# Fitting a helical minibinder to a PilZ domain

A tryptophan on a β-strand, offering both a broad ring and a hydrogen-bond donor, marked this site on a PilZ domain-containing protein from Zooshikella. The starting design was a 72-residue helical minibinder. All structures here were predicted, and each change was judged by a model's assessment of the interface, not by experiment.

Target sequence: MNDRRKEQRISIAQPLEVYDVHTEHKLGSLVDLSYSGFMLLTTQSISPSRIFQCRLHLTDVPKEERTLNLGVECLWATPSNAPTLFWAGFHIIDISESAQSALEQFIDAHSEAYQTSESNS

Starting binder: SRREEVRRIIKSPGAEEELRAMVERSRDDKKFAREFFEALRENLAELSKGLPPEFVAGVMREASDYWWEAQQ

In silico complex, binder last:
Amino acid sequence: MNDRRKEQRISIAQPLEVYDVHTEHKLGSLVDLSYSGFMLLTTQSISPSRIFQCRLHLTDVPKEERTLNLGVECLWATPSNAPTLFWAGFHIIDISESAQSALEQFIDAHSEAYQTSESNS
Amino acid sequence: SRREEVRRIIKSPGAEEELRAMVERSRDDKKFAREFFEALRENLAELSKGLPPEFVAGVMREASDYWWEAQQ
């Protein structure tokens, strides 16, 4: 079945950050992450359709896999409960084969750890 | 309208359960999916303010996938 819901995603408890490569400023804090995209909590009001070159810094992984370079497009954004924070969702539109592999491995490892913890009760 | 229905559901005590059911239905019903996610886009601010962040993130991931594919 070829549909929207064919990918794992993980909720990010703390504190993976995404940087805009061109400005070197923090774009936002990662809220969730999937093979095809992510959501951020950000102090910026980002317009849908804007494209960013991003650097995502993973934690708890080998150094050579820790930094991912991604091209992304903003699909939606909306104010959060906090007056200075916005939610924004992004689709990955440019990623190298090696970065995609590292992303998938990171997601799989964290999904398996979460699922194992849930089943221990 | 679907827009008004979704807005009413978001503000209701059973919002999470009803929205989860609508997301599930959207996976197998293309016409419903179009109506639901279009209505959801029109109610983003209400969704993001009224519900637990983890739930919102889940719904918005589904919506993001839909909107990306619709844009193609």

Residues below are the binder's unless labelled as the target's. Helix 4 lay across that tryptophan, target W76, while helix 3 reached target T78 and P79.

## Round 1: A45L, R61K

A45 hydrogen-bonded through its backbone to target T78. R61 lay against target R9 and formed a salt bridge with target D32. Predicted binding was greatly reduced, and the model could not place the binder reliably. Lysine keeps the charge but lacks arginine's flat guanidinium group, though the bulkier leucine could equally have been responsible.

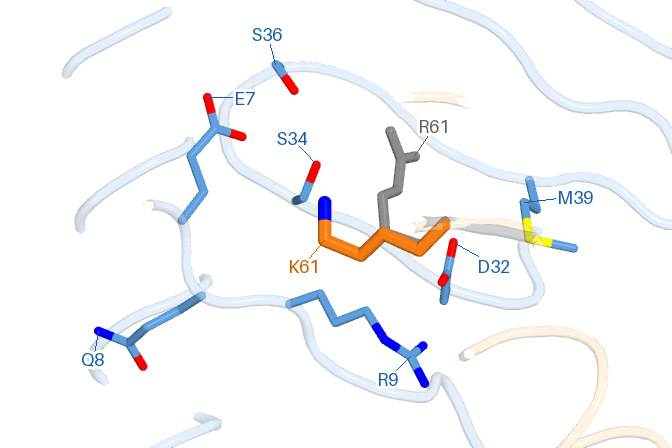
R61K near target R9, D32 and M39, overlaid on the earlier pose, with the old side chain gray, the new one orange and target residues blue. Here and below, any dashes link polar atoms that lie close in one sampled model; the text counts only contacts that most of the models share.

## Round 2: M60H, E62M

M60 rested on target M39 and W76, and E62 paired with target R4. The changes were computed to be highly unfavorable, leaving no dependable pose. A polar ring on a hydrophobic patch and the removal of a charge partner were both plausible costs.

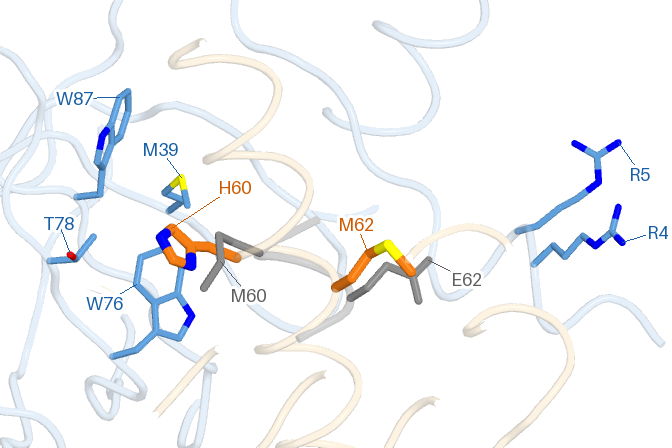
M60H and E62M with target R4, M39 and W76.

## Round 3: S48N, G50L, P53A

S48 hydrogen-bonded to the backbone of target P79, P53 touched target W87, and G50 made no lasting contact. The modelled interaction got much stronger, and this became the current lead.

The binder shifted. N48 hydrogen-bonded to target T78 and lay against target P79, A53 stayed on target W87, and L50 remained uninvolved. F37 gained target L75 and W76, and E54 gained target W87, while L44, A57 and W67 lost their packing on target T78, M39 and W76, respectively. The new seating probably mattered, but no single change could be credited.

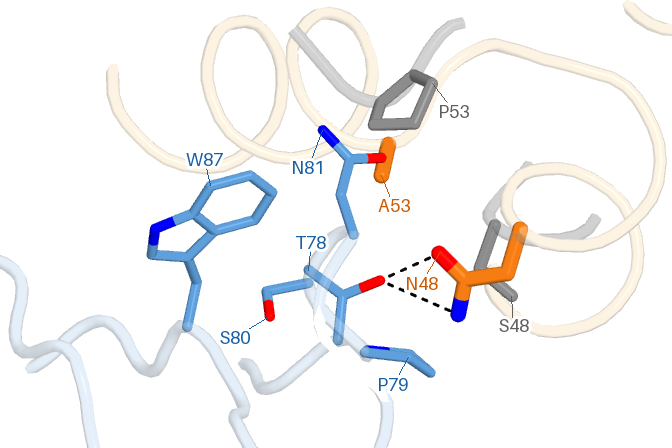
S48N and P53A with target T78, P79 and W87, the old binder overlaid on the new pose.

## Round 4: F37Y, R61I, Q72H

F37 covered target L75 and W76, and Q72 had no regular partner. R61 now lay along target R9, D32, F38, M39 and W76, keeping its salt bridge. The variant was far inferior by the score and had no trustworthy placement. Isoleucine can supply neither arginine's reach nor its charge, although the other changes may have contributed.

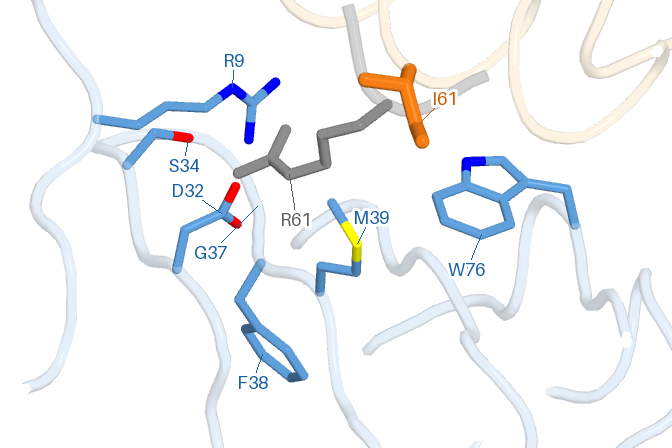
R61I with target R9, D32, M39 and W76.

## Round 5: F37L, Q72N

This round again changed F37, on target L75 and W76, and the unengaged terminal Q72. Predicted binding fell sharply. Neither new residue held a contact, though W68 picked up target S36. Leucine was probably too small to replace the ring.

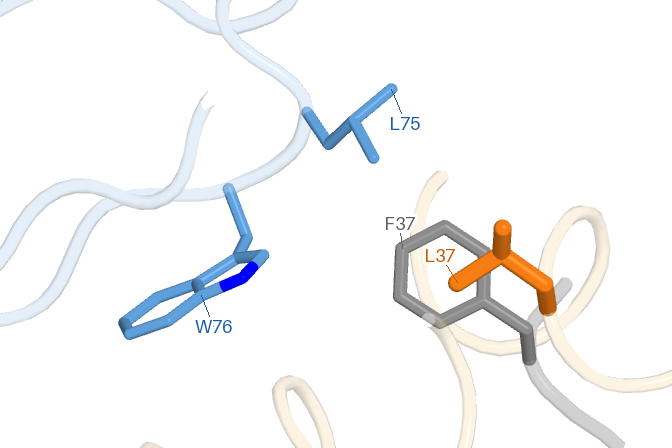
F37L with target L75 and W76.

## Round 6: E62D, W67Y

In the shifted pose, E62 paired with target R9 and W67 lay on target L75. The changes were computed to be favorable and were carried into the current lead. D62 kept the salt bridge, Y67 only grazed target L75, and W68 gained contact with that leucine. A shorter acid may hold the bridge with less flexibility to lose, but the two effects were not separated.

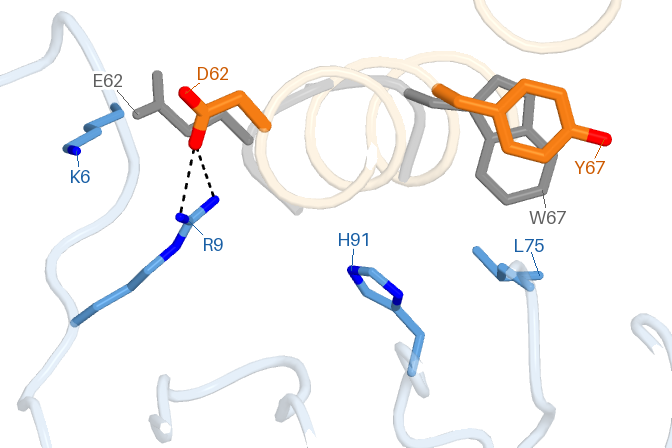
E62D and W67Y with target R9 and L75.

## Round 7: F37W, E54H, A57W

F37 sat on target L75 and W76, and A57 on target W76 and W87. E54 hydrogen-bonded to target N81 and touched target W87. The modelled interaction got much weaker, with no credible pose. A tryptophan at position 57 may simply not have fitted against the target's two rings.

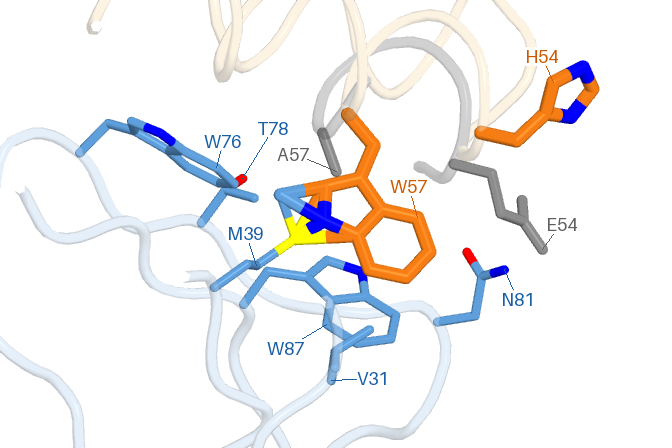
A57W and E54H with target W76, N81 and W87.

## Round 8: L44R, S64R, D65S

L44 skimmed target A77 and T78, and S64 hydrogen-bonded to target W76. D65 paired with target R9 and hydrogen-bonded to target H91. Predicted binding dropped steeply, and the placement became uncertain. Crowding at position 64 and a missing acid beside the target's arginine were likely costs.

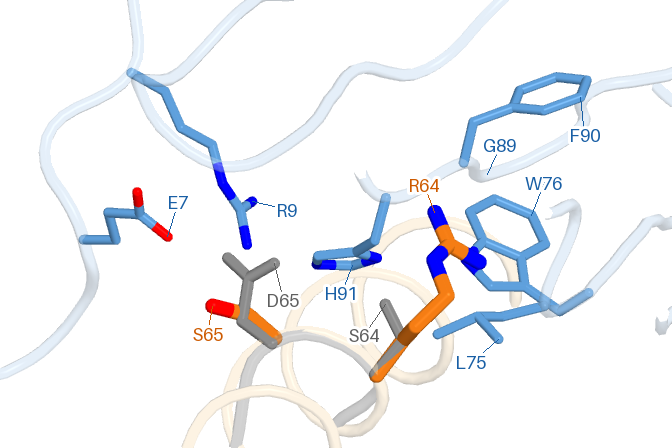
S64R and D65S with target R9, W76 and H91, overlaid on the earlier pose.

## Round 9: A57E, D65I, Y66F

A57 nestled against target W76 and W87, D65 linked target R9 and H91, and Y66 brushed target K6. By the score the result was far inferior, without a reliable pose. Putting charge against aromatic rings while removing it from a polar network probably mismatched both patches.

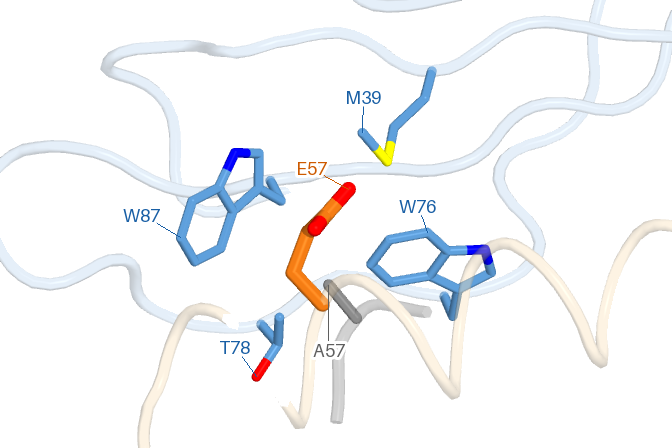
A57E with target M39, W76 and W87.

## Round 10: E24R, F37V, N48D

E24 had no stable partner, F37 contacted target L75 and W76, and N48 engaged target T78 and P79. The set was computed to be strongly unfavorable. D48 kept those partners and R24 had none, but V37 lost its contacts, making the missing ring the likeliest cause. D65 also lost its bond to target H91, and W68 left target I93.

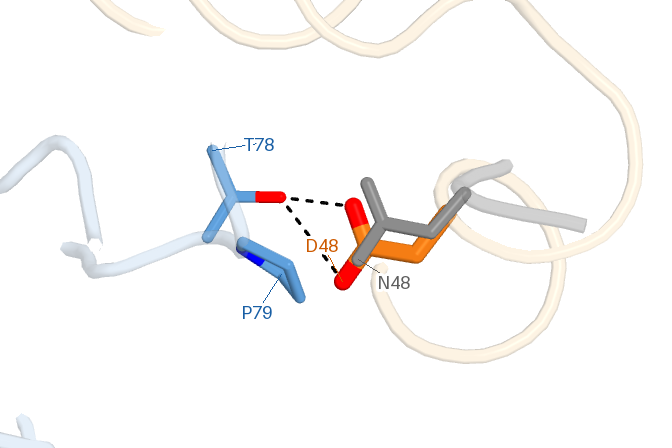
N48D with target T78 and P79.

## Round 11: F37D, A57I, Y66D

F37 and A57 both touched target W76, while Y66 scarcely reached target K6. The modelled interaction weakened greatly, and no pose could be trusted. An acid and a branched side chain were probably poor neighbors for that tryptophan.

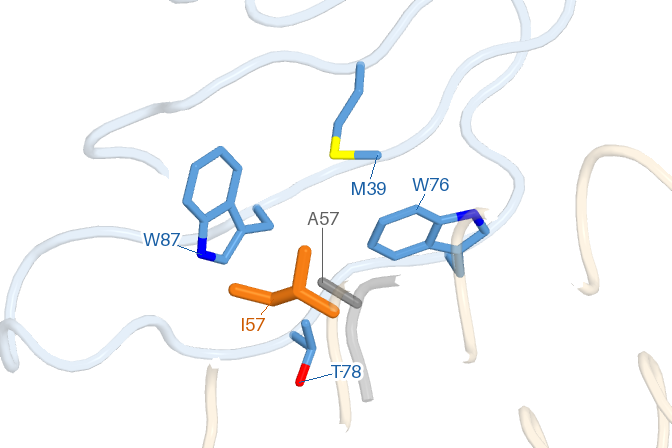
A57I with target M39, W76 and W87.

## Round 12: E24M, A53L

E24 was unengaged, and A53 now only skirted target P79, S80, N81 and W87. Predicted binding was essentially unchanged, so the current lead stayed. M24 found no partner, L53 settled on target P79, and W68 lost target L75. This edge apparently had room for a larger side chain without rewarding it.

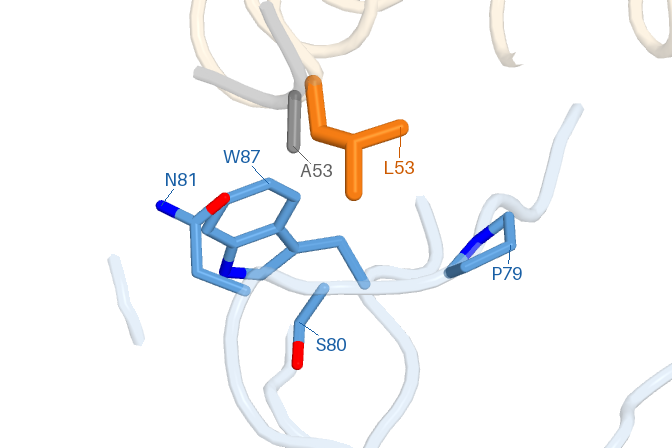
A53L with target P79, N81 and W87.

## Round 13: N48A, R61S

N48 hydrogen-bonded to target T78. R61 bridged to target D32, lay across target R9, F38, M39 and W76, and made a backbone hydrogen bond with that arginine. The variant was far inferior by the score. A48 hardly reached the target, and S61 kept only a hydrogen bond to target R9. S64, D65 and W68 lost target W76, H91 and I93, respectively, suggesting that helix 4 had loosened.

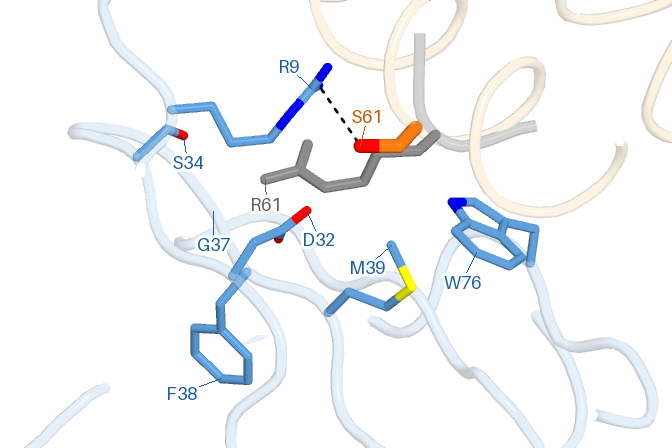
R61S with target R9, D32, M39 and W76.

## Round 14: F37W, R41H

F37 lay on target L75 and W76, and R41 hydrogen-bonded to the backbone of target L75. Predicted binding was reduced. Yet W37 kept both partners, and H41 kept the bond and added target W76, so the contacts did not explain the decline.

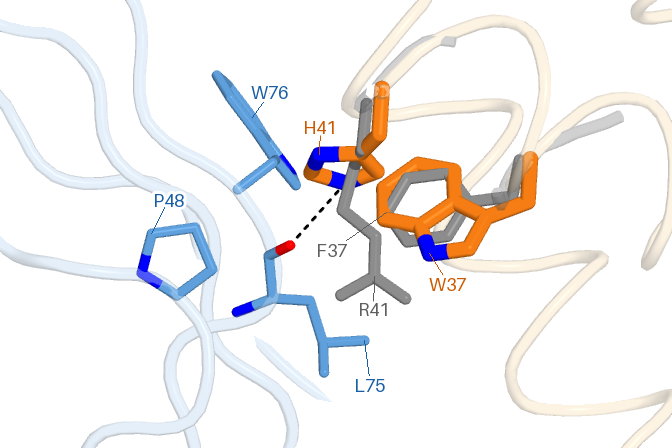
F37W and R41H with target L75 and W76.

## Round 15: L44M, Y67W

L44 lightly touched target A77 and T78, as Y67 did target L75. The pair was computed to be about neutral and was not kept. M44 rested on target T78, R61 packed against target D32, and W67 regained target L75 as W68 lost it. These gains and losses may have balanced.

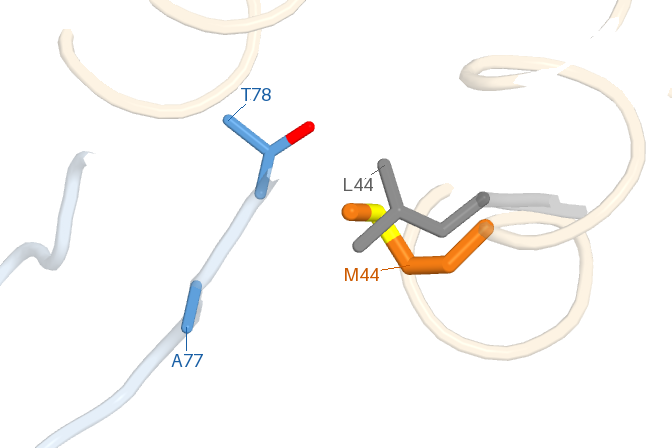
L44M with target A77 and T78.

## Round 16: R27M, E54D, R61A

R27 had no persistent contact, E54 engaged target N81 and W87, and R61 spanned the patch from target D32 to W76. The modelled interaction got weaker. M27 stayed free, D54 kept only target W87, and A61 made just glancing contacts. D62 lost its bridge to target R9, and W68 left target L75. Removing R61 was probably the main cost.

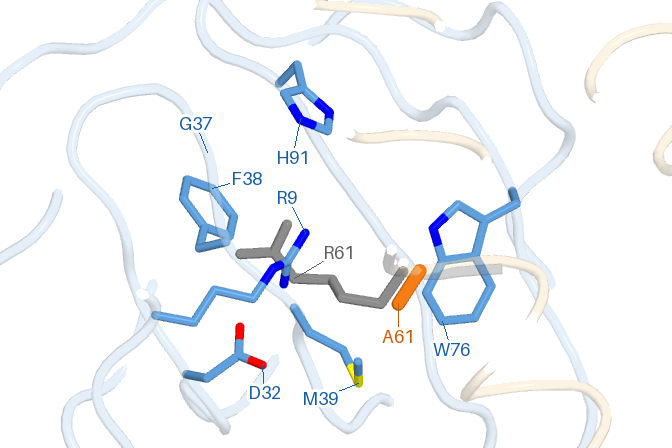
R61A with target R9, D32, M39 and W76.

## Round 17: E24Q, F37M, R61Q

E24 lacked a partner, while F37 and R61 both lay on target W76, the arginine also bridging to target D32. Predicted binding was greatly reduced. M37 held only target L75, and Q61 kept much of the packing but no salt bridge. Although L44 gained target W76 and N48 packed on target T78, the helix 4 contacts of S64, D65 and W68 suffered as in round 13. Similar bulk apparently could not replace the ring and the charge.

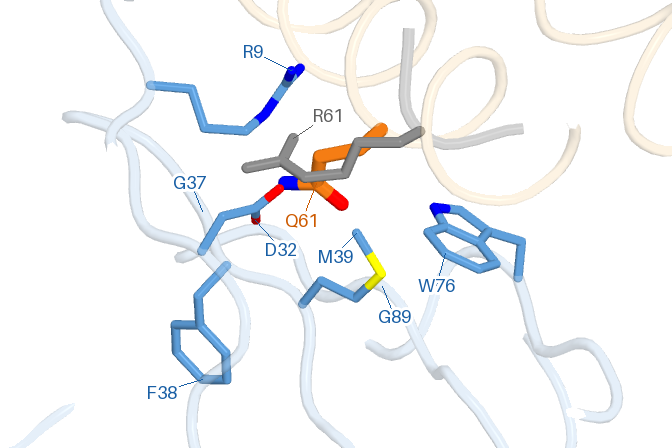
R61Q with target R9, D32, M39 and W76.

## Round 18: R27T, E54G

R27 held no contact, whereas E54 hydrogen-bonded to target N81 and touched target W87. The variant was comparable by the score, and the current lead stood. T27 remained unengaged and G54 nearly lost both partners. The glutamate thus seemed dispensable, which pointed further to R61A in round 16.

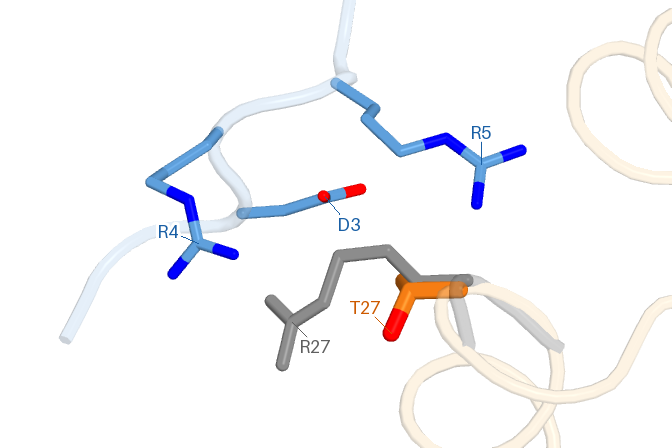
R27T with target D3, R4 and R5.

## Round 19: R41M, E54N

R41 bonded to the backbone of target L75, and E54 to target N81. Predicted binding was about the same, and neither change was kept. N54 preserved the glutamate's contacts, while M41 traded the hydrogen bond for packing on target P48 and W76, perhaps an even exchange.

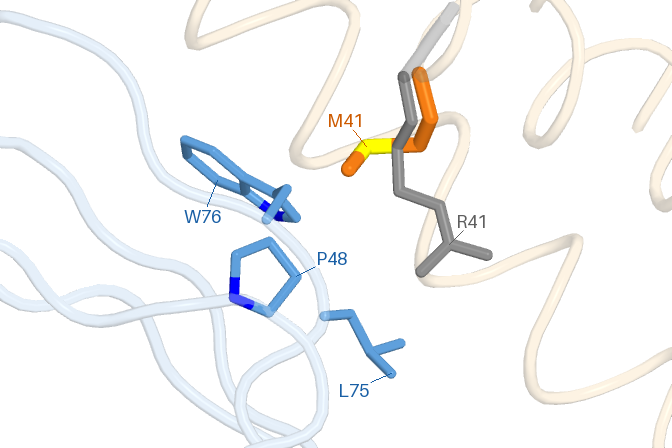
R41M with target P48, L75 and W76.

## The final design

The best design came from round 6 and carried S48N, G50L, P53A, E62D and W67Y. It was far superior to the start by the score, with a confidently predicted interface.

Final binder: SRREEVRRIIKSPGAEEELRAMVERSRDDKKFAREFFEALRENLAELNKLLPAEFVAGVMRDASDYYWEAQQ

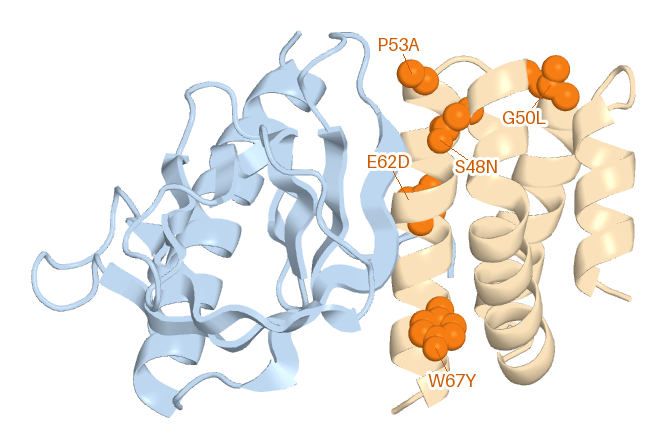
The final complex, with the target pale blue, the binder pale orange and side chains that differ from the start as orange spheres.

## What this target wants

The predictions favor surrounding target W76 with phenylalanine at 37, a small residue at 57, methionine at 60 and a small hydrogen-bonding residue at 64. They favor arginine at 61, reaching target D32 across a largely hydrophobic patch, with acids at 62 and 65 beside target R9. Asparagine at 48 suited target T78 and P79. W68, never varied, covered target L75, H91 and I93. Positions 24, 27, 41, 44, 53, 54 and 67 accepted at least some substitutions.

Because changes always came in groups, these preferences are inferences. Every variant that replaced F37 or R61 had reduced predicted binding. The predictions also argue against bulk or charge at 57 and 64, and against removing the acid at 65.